The surface that this minibinder covers on 3-dehydroquinate dehydratase from Actinomycetota consists of the edge of a β-strand, the loops around it and a neighbouring helix. All structures and binding effects described here come from computational prediction, not from laboratory measurement.

Target sequence: MNDNSILLAHGPNLNTLGTREPKIYGSTSLGEIETAVRVLGAELGLQVDTLQSNSESVLVQEVQRAKGRYDAIILNAGALTHYSFALGDALAYYGGLVVEVHMTNVYARENWRHLSVVAPHAKGSIVGFGAVGYELAVRAVKQFLSNSL

Starting binder: MKIKKKKNEDYTELEFKLKNDENDTAYLIFYQPKEGDEDFPIKIAELLLEFLEEDKGIPYELEDEE

Here is the predicted structure of the unmutated complex.
Amino acid sequence: MNDNSILLAHGPNLNTLGTREPKIYGSTSLGEIETAVRVLGAELGLQVDTLQSNSESVLVQEVQRAKGRYDAIILNAGALTHYSFALGDALAYYGGLVVEVHMTNVYARENWRHLSVVAPHAKGSIVGFGAVGYELAVRAVKQFLSNSL
Amino acid sequence: MKIKKKKNEDYTELEFKLKNDENDTAYLIFYQPKEGDEDFPIKIAELLLEFLEEDKGIPYELEDEE
Repeated sequence: MNDNSILLAHGPNLNTLGTREPKIYGSTSLGEIETAVRVLGAELGLQVDTLQSNSESVLVQEVQRAKGRYDAIILNAGALTHYSFALGDALAYYGGLVVEVHMTNVYARENWRHLSVVAPHAKGSIVGFGAVGYELAVRAVKQFLSNSL
Repeated sequence: MKIKKKKNEDYTELEFKLKNDENDTAYLIFYQPKEGDEDFPIKIAELLLEFLEEDKGIPYELEDEE
């Protein structure tokens, strides 16, 4: 089967990228990230849909709905990463390929950021590369899908 | 840039440190599958490293670590 649909999902507060704490998160906006991922995805034969929500329930629902619709999820769940067992259970239900992204090195920040409810359901985590991390994630997803995993 | 590689039964990790800043660390972490090609995590990590070198022009020094 030629399964090439990817969901790029962002959790709470990531709609403020580009203006929020640029010393920490950089100056690249979410829209610029989404555009770059869609463009790179298309070059690699991947259709990338995007979602950002500040609502845990929306993210939980859309991750559930990704089952059978998306061959992979690239996820930066924001703070939900560190405490949302509901999102973790939704990822378990999805059961497909997940790549986790964090723009910053969460391990050098507050202790509560060191736990990830996403990582147990992911094939990999890309941490601390800023906006470049999303390009790395798209390329990783392409390799996972091409390897018929 | 200095890159430390760590591989064990659970994962492959590449740790990226920017020169002169111990707190600017980035990671590529790929988990060992329970079934399938046990070398695939390192293969993906190495492909992404080639992309960083070739497309982003990022030089590096690779160091192995257990």

The binder's third strand pairs with the target strand around Ser125 and Val127, while its helix lies along the target helix near Leu136 and Phe144. Below, residues numbered above 100 belong to the target and all others to the binder. Each mutant is built on the best design so far and compared with it.

## Mutant 1: positions 26 and 52

In Ala26→Val + Leu52→Glu, the original strand alanine rests against target Gly128 and Phe129, and the helix leucine against Phe129 and Leu136. The pair is predicted to be severely damaging and is discarded. No reliable binding arrangement emerges. Valine may crowd the target backbone, or glutamate may put a charge among nonpolar side chains.

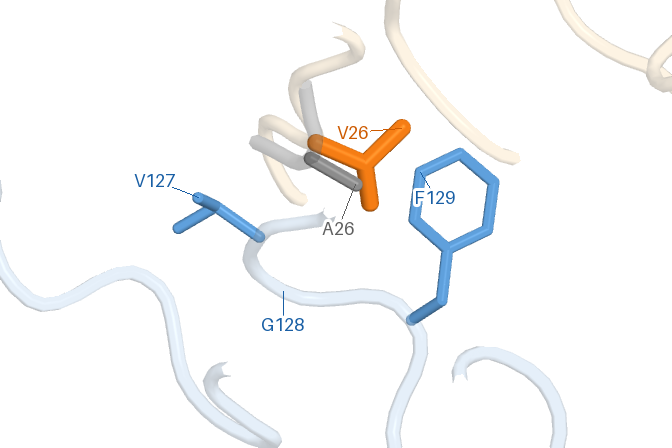
Ala26→Val beside Val127, Gly128 and Phe129, with the old side chain gray, the new one orange and target residues blue. Here and below, any dashes link polar atoms that lie close in one sampled model; the text counts only contacts that most of the models share.

## Mutant 2: positions 16, 29 and 55

Phe16→Ala + Ile29→Thr + Asp55→Trp alters a contact with target Phe129, a residue whose backbone bonds to Ser125, and one that grazes Arg139. The set is predicted to be tolerated, with no real change, so the starting design stays. Ala16 still meets Phe129, Thr29 keeps the backbone bond, and Trp55 finds no lasting partner. Preserved strand pairing may explain the indifference.

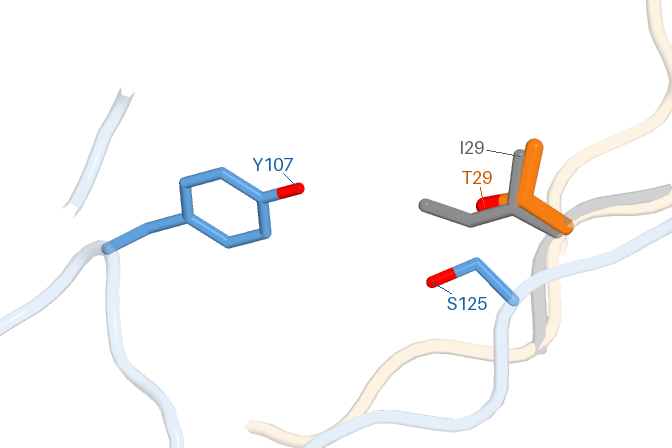
Ile29→Thr near target Tyr107 and Ser125.

## Mutant 3: positions 26 and 29

Ala26→Gly + Ile29→Phe replaces the alanine against target Gly128 and Phe129 and the isoleucine paired with Ser125. This combination is predicted to be advantageous and becomes the best design so far. Phe29 keeps the backbone bond and spreads over Tyr107, Ser125 and Val127. Gly26 only brushes the target, while binder Leu18 and Tyr60 take over from Phe16 at Phe129. The ring's added coverage is a plausible cause, though glycine may contribute.

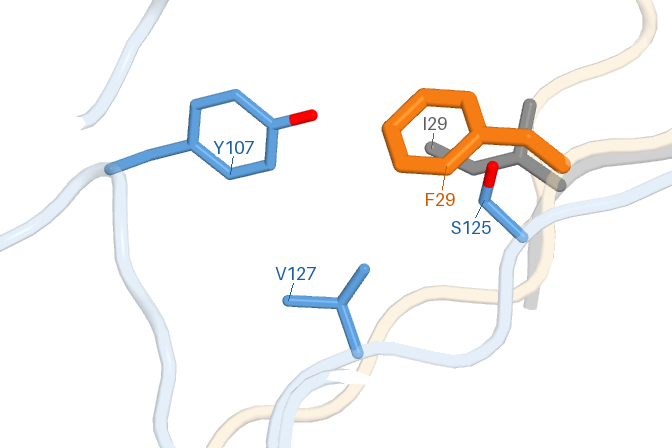
Ile29→Phe with target Tyr107, Ser125 and Val127.

## Mutant 4: positions 29 and 44

Phe29→Asp + Ile44→Val changes the ring over target Tyr107 and Val127, together with a helix residue touching Ala140, Gln143 and Phe144. The result is predicted to be damaging, and neither mutation is kept. Asp29 retains only the backbone bond, and Val44 reaches only Ala140. Both sites probably suffer from burying less nonpolar surface.

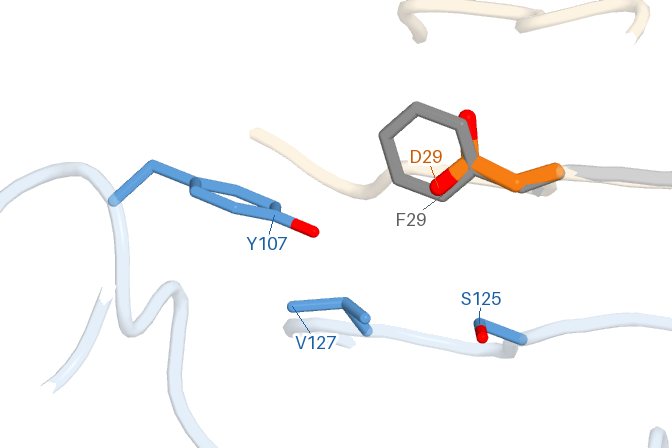
Phe29→Asp beside target Tyr107, Ser125 and Val127.

## Mutant 5: positions 44 and 51

Ile44→Val + Phe51→Asn involves two helix residues: the isoleucine at target Ala140, Gln143 and Phe144, and the ring lying across Glu135, Leu136 and Arg139. Predicted to be damaging, the mutant is set aside. Here Val44 keeps the isoleucine's partners, but Asn51 touches only Arg139. This suggests that a small amide cannot replace the ring's broad face, although the shorter valine may also cost something.

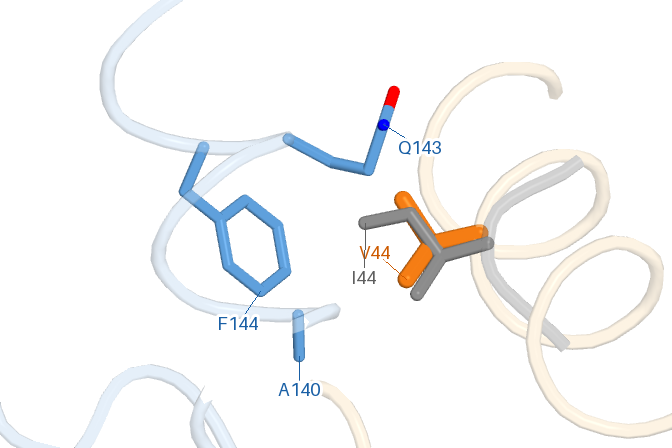
Ile44→Val facing target Ala140, Gln143 and Phe144.

## Mutant 6: positions 26, 48 and 60

Before Gly26→Ala + Leu48→Ala + Tyr60→Lys, the glycine skims target Val127 to Phe129, the leucine touches Leu136, and the tyrosine leans on Phe129. Together the mutations are predicted to be highly damaging and are dropped. The model cannot place the binder with confidence. Since the starting design accommodates Ala26, lost hydrophobic bulk at 48 or 60 is the likelier cause.

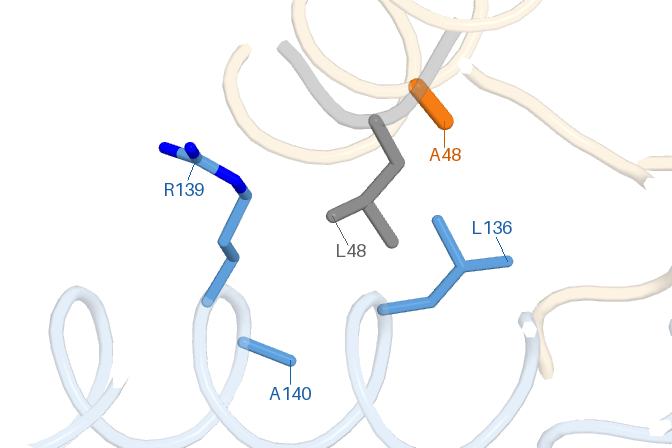
Leu48→Ala near target Leu136, Arg139 and Ala140, with the mutant laid onto the earlier design's pose.

## Mutant 7: positions 30, 40 and 51

Phe30→Trp + Phe40→Leu + Phe51→Asp exchanges three rings, which respectively touch target Phe144; Gln143, Phe144 and Asn147; and Glu135, Leu136 and Arg139. The exchange is predicted to be severely damaging and goes no further. With no dependable complex to inspect, the cause is uncertain. Tryptophan could be too large, and aspartate would bring negative charge close to Glu135.

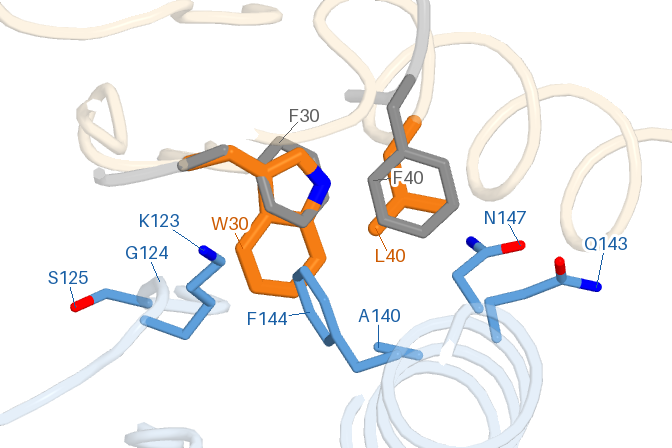
Phe30→Trp and Phe40→Leu near target Gly124, Gln143, Phe144 and Asn147.

## Mutant 8: positions 29 and 30

Phe29→Tyr + Phe30→Leu modifies adjacent strand residues, one covering target Tyr107, Ser125 and Val127, the other meeting Phe144. The pair is predicted to be damaging, so both phenylalanines remain. Tyr29 preserves the old contacts, whereas Leu30 hardly reaches Phe144, and binder Tyr31 loses its hydrogen bond to Ser125. Poorer filling at position 30 seems the likelier explanation.

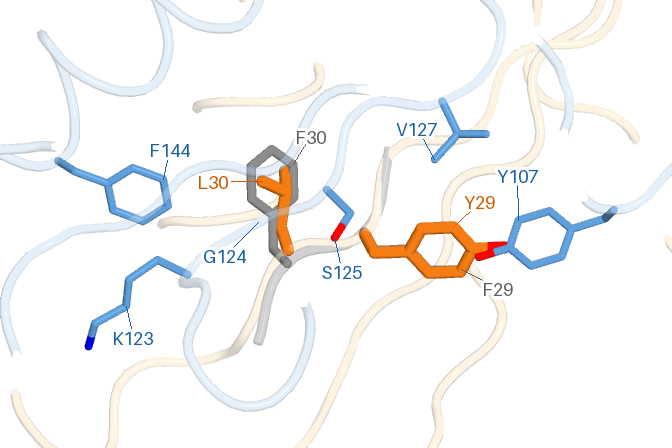
Phe29→Tyr and Phe30→Leu with target Tyr107, Ser125, Val127 and Phe144.

## Mutant 9: positions 25, 30 and 56

In Thr25→Val + Phe30→Tyr + Lys56→Ile, the threonine lightly contacts target Asn105, Val127 and Gly128, the phenylalanine meets Phe144, and the lysine touches Val132 and forms a salt bridge with Glu135. This mutant is predicted to be strongly damaging and is abandoned. Its position on the target is unresolved. Isoleucine cannot form the salt bridge, and tyrosine's hydroxyl may be unwelcome beside Phe144.

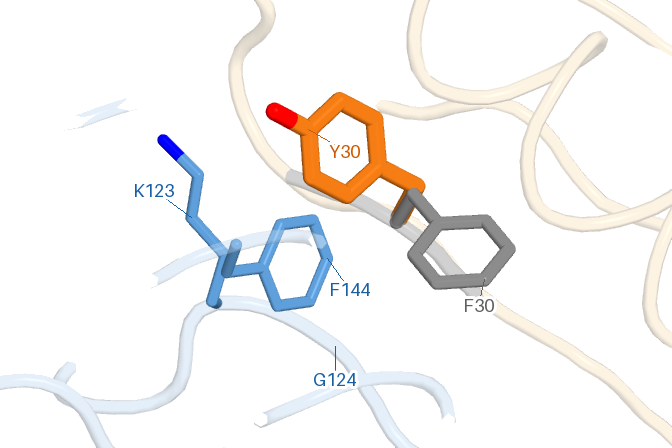
Phe30→Tyr near target Lys123, Gly124 and Phe144.

## Mutant 10: positions 27, 44 and 60

Tyr27→Phe + Ile44→Thr + Tyr60→Trp affects a ring against target Asn105 and Tyr107, the isoleucine at Ala140, Gln143 and Phe144, and a ring against Phe129. The three are predicted to be damaging in combination and are not retained. Both new rings keep their predecessors' partners, but Thr44 holds only Gln143. A smaller, more polar residue probably suits this nonpolar patch poorly.

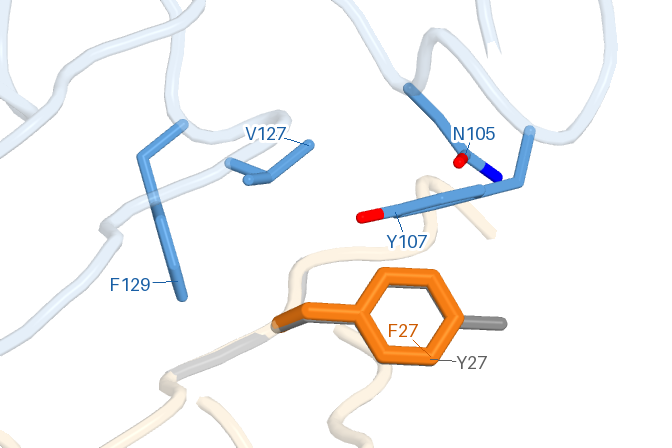
Tyr27→Phe beside target Asn105, Tyr107, Val127 and Phe129.

## Mutant 11: positions 27, 28 and 56

Tyr27→His + Leu28→Phe + Lys56→Glu replaces the tyrosine at target Asn105 and Tyr107, the leucine at Ile126 and Phe129, and the lysine paired with Glu135. The effect is predicted to be severely damaging, and the mutant is rejected. Phe28 additionally reaches Leu136, but His27 keeps only its backbone bond to Val127 and the salt bridge disappears. Lost ring contact and repulsion between Glu56 and Glu135 could both contribute.

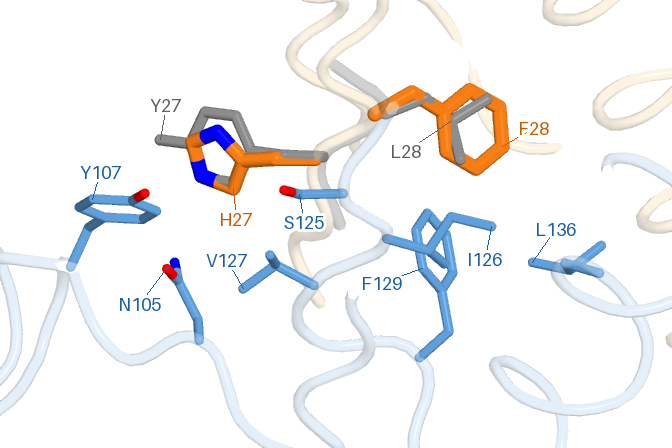
Tyr27→His and Leu28→Phe with target Asn105, Tyr107, Ile126, Phe129 and Leu136.

## Mutant 12: positions 3, 6 and 31

Ile3→Pro + Lys6→Glu + Tyr31→Arg combines two sites lacking stable target contact with a tyrosine that lies along Ala122 to Ser125, hydrogen-bonding to Ser125 and the Lys123 backbone. Predicted to be advantageous, all three mutations enter the best design so far. Arg31 keeps those bonds, touches Ala119 and adds hydrogen bonds to the backbones of Ala119 and Ala122. Its guanidinium group suits exposed carbonyl oxygens, a likely source of the gain, although Pro3 and Glu6 might act through the binder's fold.

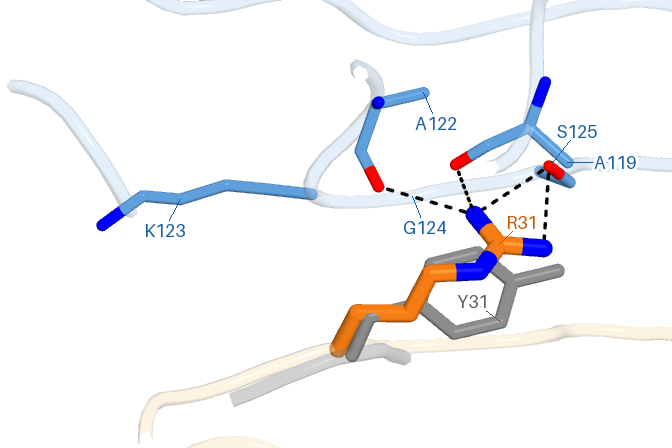
Tyr31→Arg with target Ala119, Ala122, Lys123 and Ser125.

## Mutant 13: positions 31, 44 and 56

Arg31→Met + Ile44→Glu + Lys56→Arg changes the arginine bonded to target Ala119, Ala122 and Ser125, the isoleucine at Ala140, Gln143 and Phe144, and the lysine at Val132 and Glu135. This set is predicted to be very damaging and is discarded. Met31 contacts only Lys123, Glu44 loses Phe144, and Arg56 keeps the salt bridge but leaves Val132. Missing hydrogen bonds and a charge beside a nonpolar patch are the likely costs.

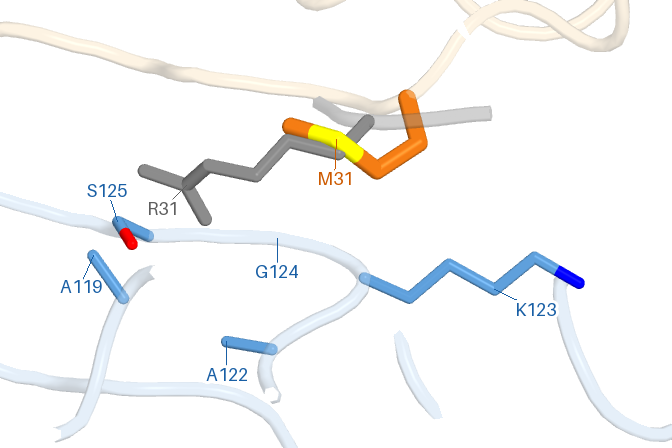
Arg31→Met near target Ala119, Ala122, Lys123 and Ser125.

## Mutant 14: positions 47 and 51

Leu47→Ile + Phe51→Tyr concerns the helix leucine touching target Gln143 and the ring across Glu135, Leu136 and Arg139. Though chemically conservative, the pair is predicted to be severely damaging and is not adopted. Ile47 still touches Gln143. Tyr51 hydrogen-bonds to Glu135, but both it and Leu52 lose Leu136, and Arg31 loses its bond to Ser125. The hydroxyl or the β-branched isoleucine may shift the helix at the expense of hydrophobic contact.

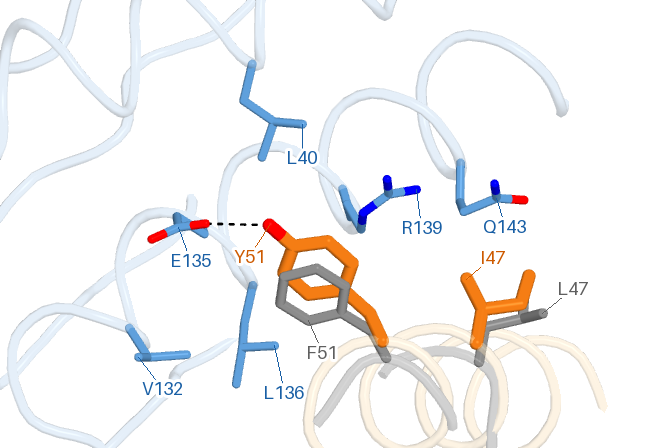
Phe51→Tyr and Leu47→Ile facing target Glu135, Leu136, Arg139 and Gln143.

## Mutant 15: positions 27, 51 and 56

Tyr27→Val + Phe51→Leu + Lys56→Arg replaces the ring at target Asn105 and Tyr107, the ring spanning Glu135, Leu136 and Arg139, and the lysine bridged to Glu135. The outcome is predicted to be heavily damaging, leaving the best design so far unchanged. Val27 keeps only its backbone bond, Leu51 touches only Leu136, and Arg56 trades the salt bridge for a bond to the Phe129 backbone. The smaller side chains probably leave too much surface uncovered.

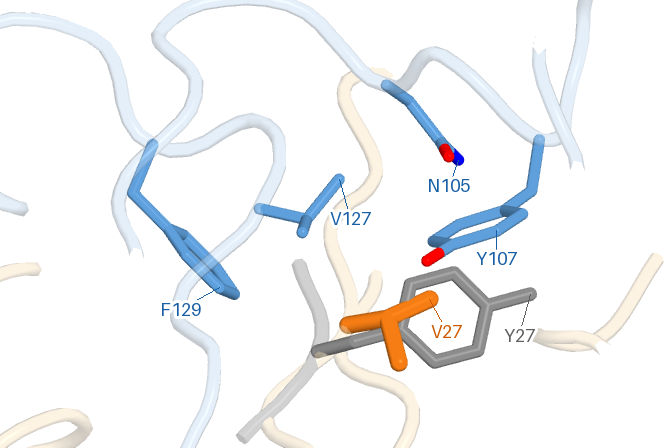
Tyr27→Val beside target Asn105, Tyr107, Val127 and Phe129.

## Mutant 16: positions 32, 37 and 40

In Gln32→Ile + Asp37→Ser + Phe40→Leu, only the phenylalanine has persistent target contacts, with Gln143, Phe144 and Asn147. The combination is predicted to be advantageous and is carried forward. Leu40 keeps Phe144 and Asn147 but releases Gln143, while Ile32 and Ser37 make no lasting contact. These contacts do not explain the gain. Leucine also appears in mutant 7, which points to the other mutations there as the cause of that predicted loss.

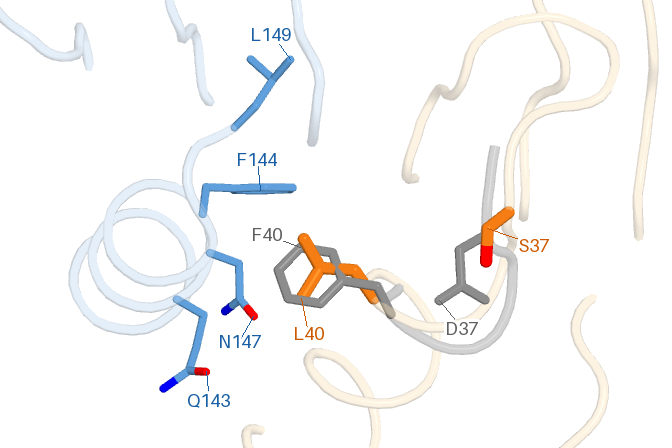
Phe40→Leu and Asp37→Ser near target Gln143, Phe144 and Asn147.

## The final design and the target's preferences

Mutant 16 is the best design overall, with a confidently modelled interface and a large predicted improvement over the start. It carries Ile3→Pro + Lys6→Glu + Ala26→Gly + Ile29→Phe + Tyr31→Arg + Gln32→Ile + Asp37→Ser + Phe40→Leu.

Final binder: MKPKKEKNEDYTELEFKLKNDENDTGYLFFRIPKEGSEDLPIKIAELLLEFLEEDKGIPYELEDEE

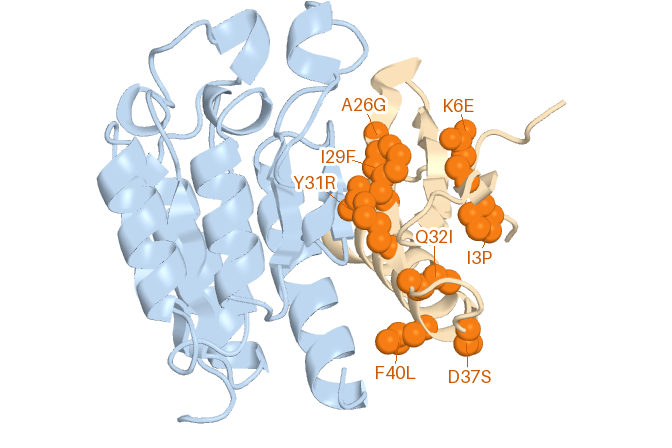
The final complex, with the target pale blue, the binder pale orange and side chains that differ from the start as orange spheres.

Because mutations come in groups, preferences at single positions are inferences. The predictions favor a binder strand whose residues 27, 29 and 31 pair with the backbones of target Val127, Ser125 and Lys123. Along it they favor a small residue at 26, Tyr27 and Phe29 against Tyr107, Leu28 against Ile126 and Phe129, Phe30 against Phe144, and Arg31 donating hydrogen bonds to Ala119 and Ala122.

On the helix they favor a hydrophobic face, with Leu40 and Ile44 at target Phe144, Leu47 at Gln143, and Leu48, Phe51 and Leu52 around Leu136. Lys56 supplies a positive charge for Glu135, and Leu18 and Tyr60 help cover Phe129. The predictions argue against acidic residues on these surfaces, shrinking the side chains at 27, 44, 48 or 51, and replacing Phe30 or Phe51, even with tyrosine.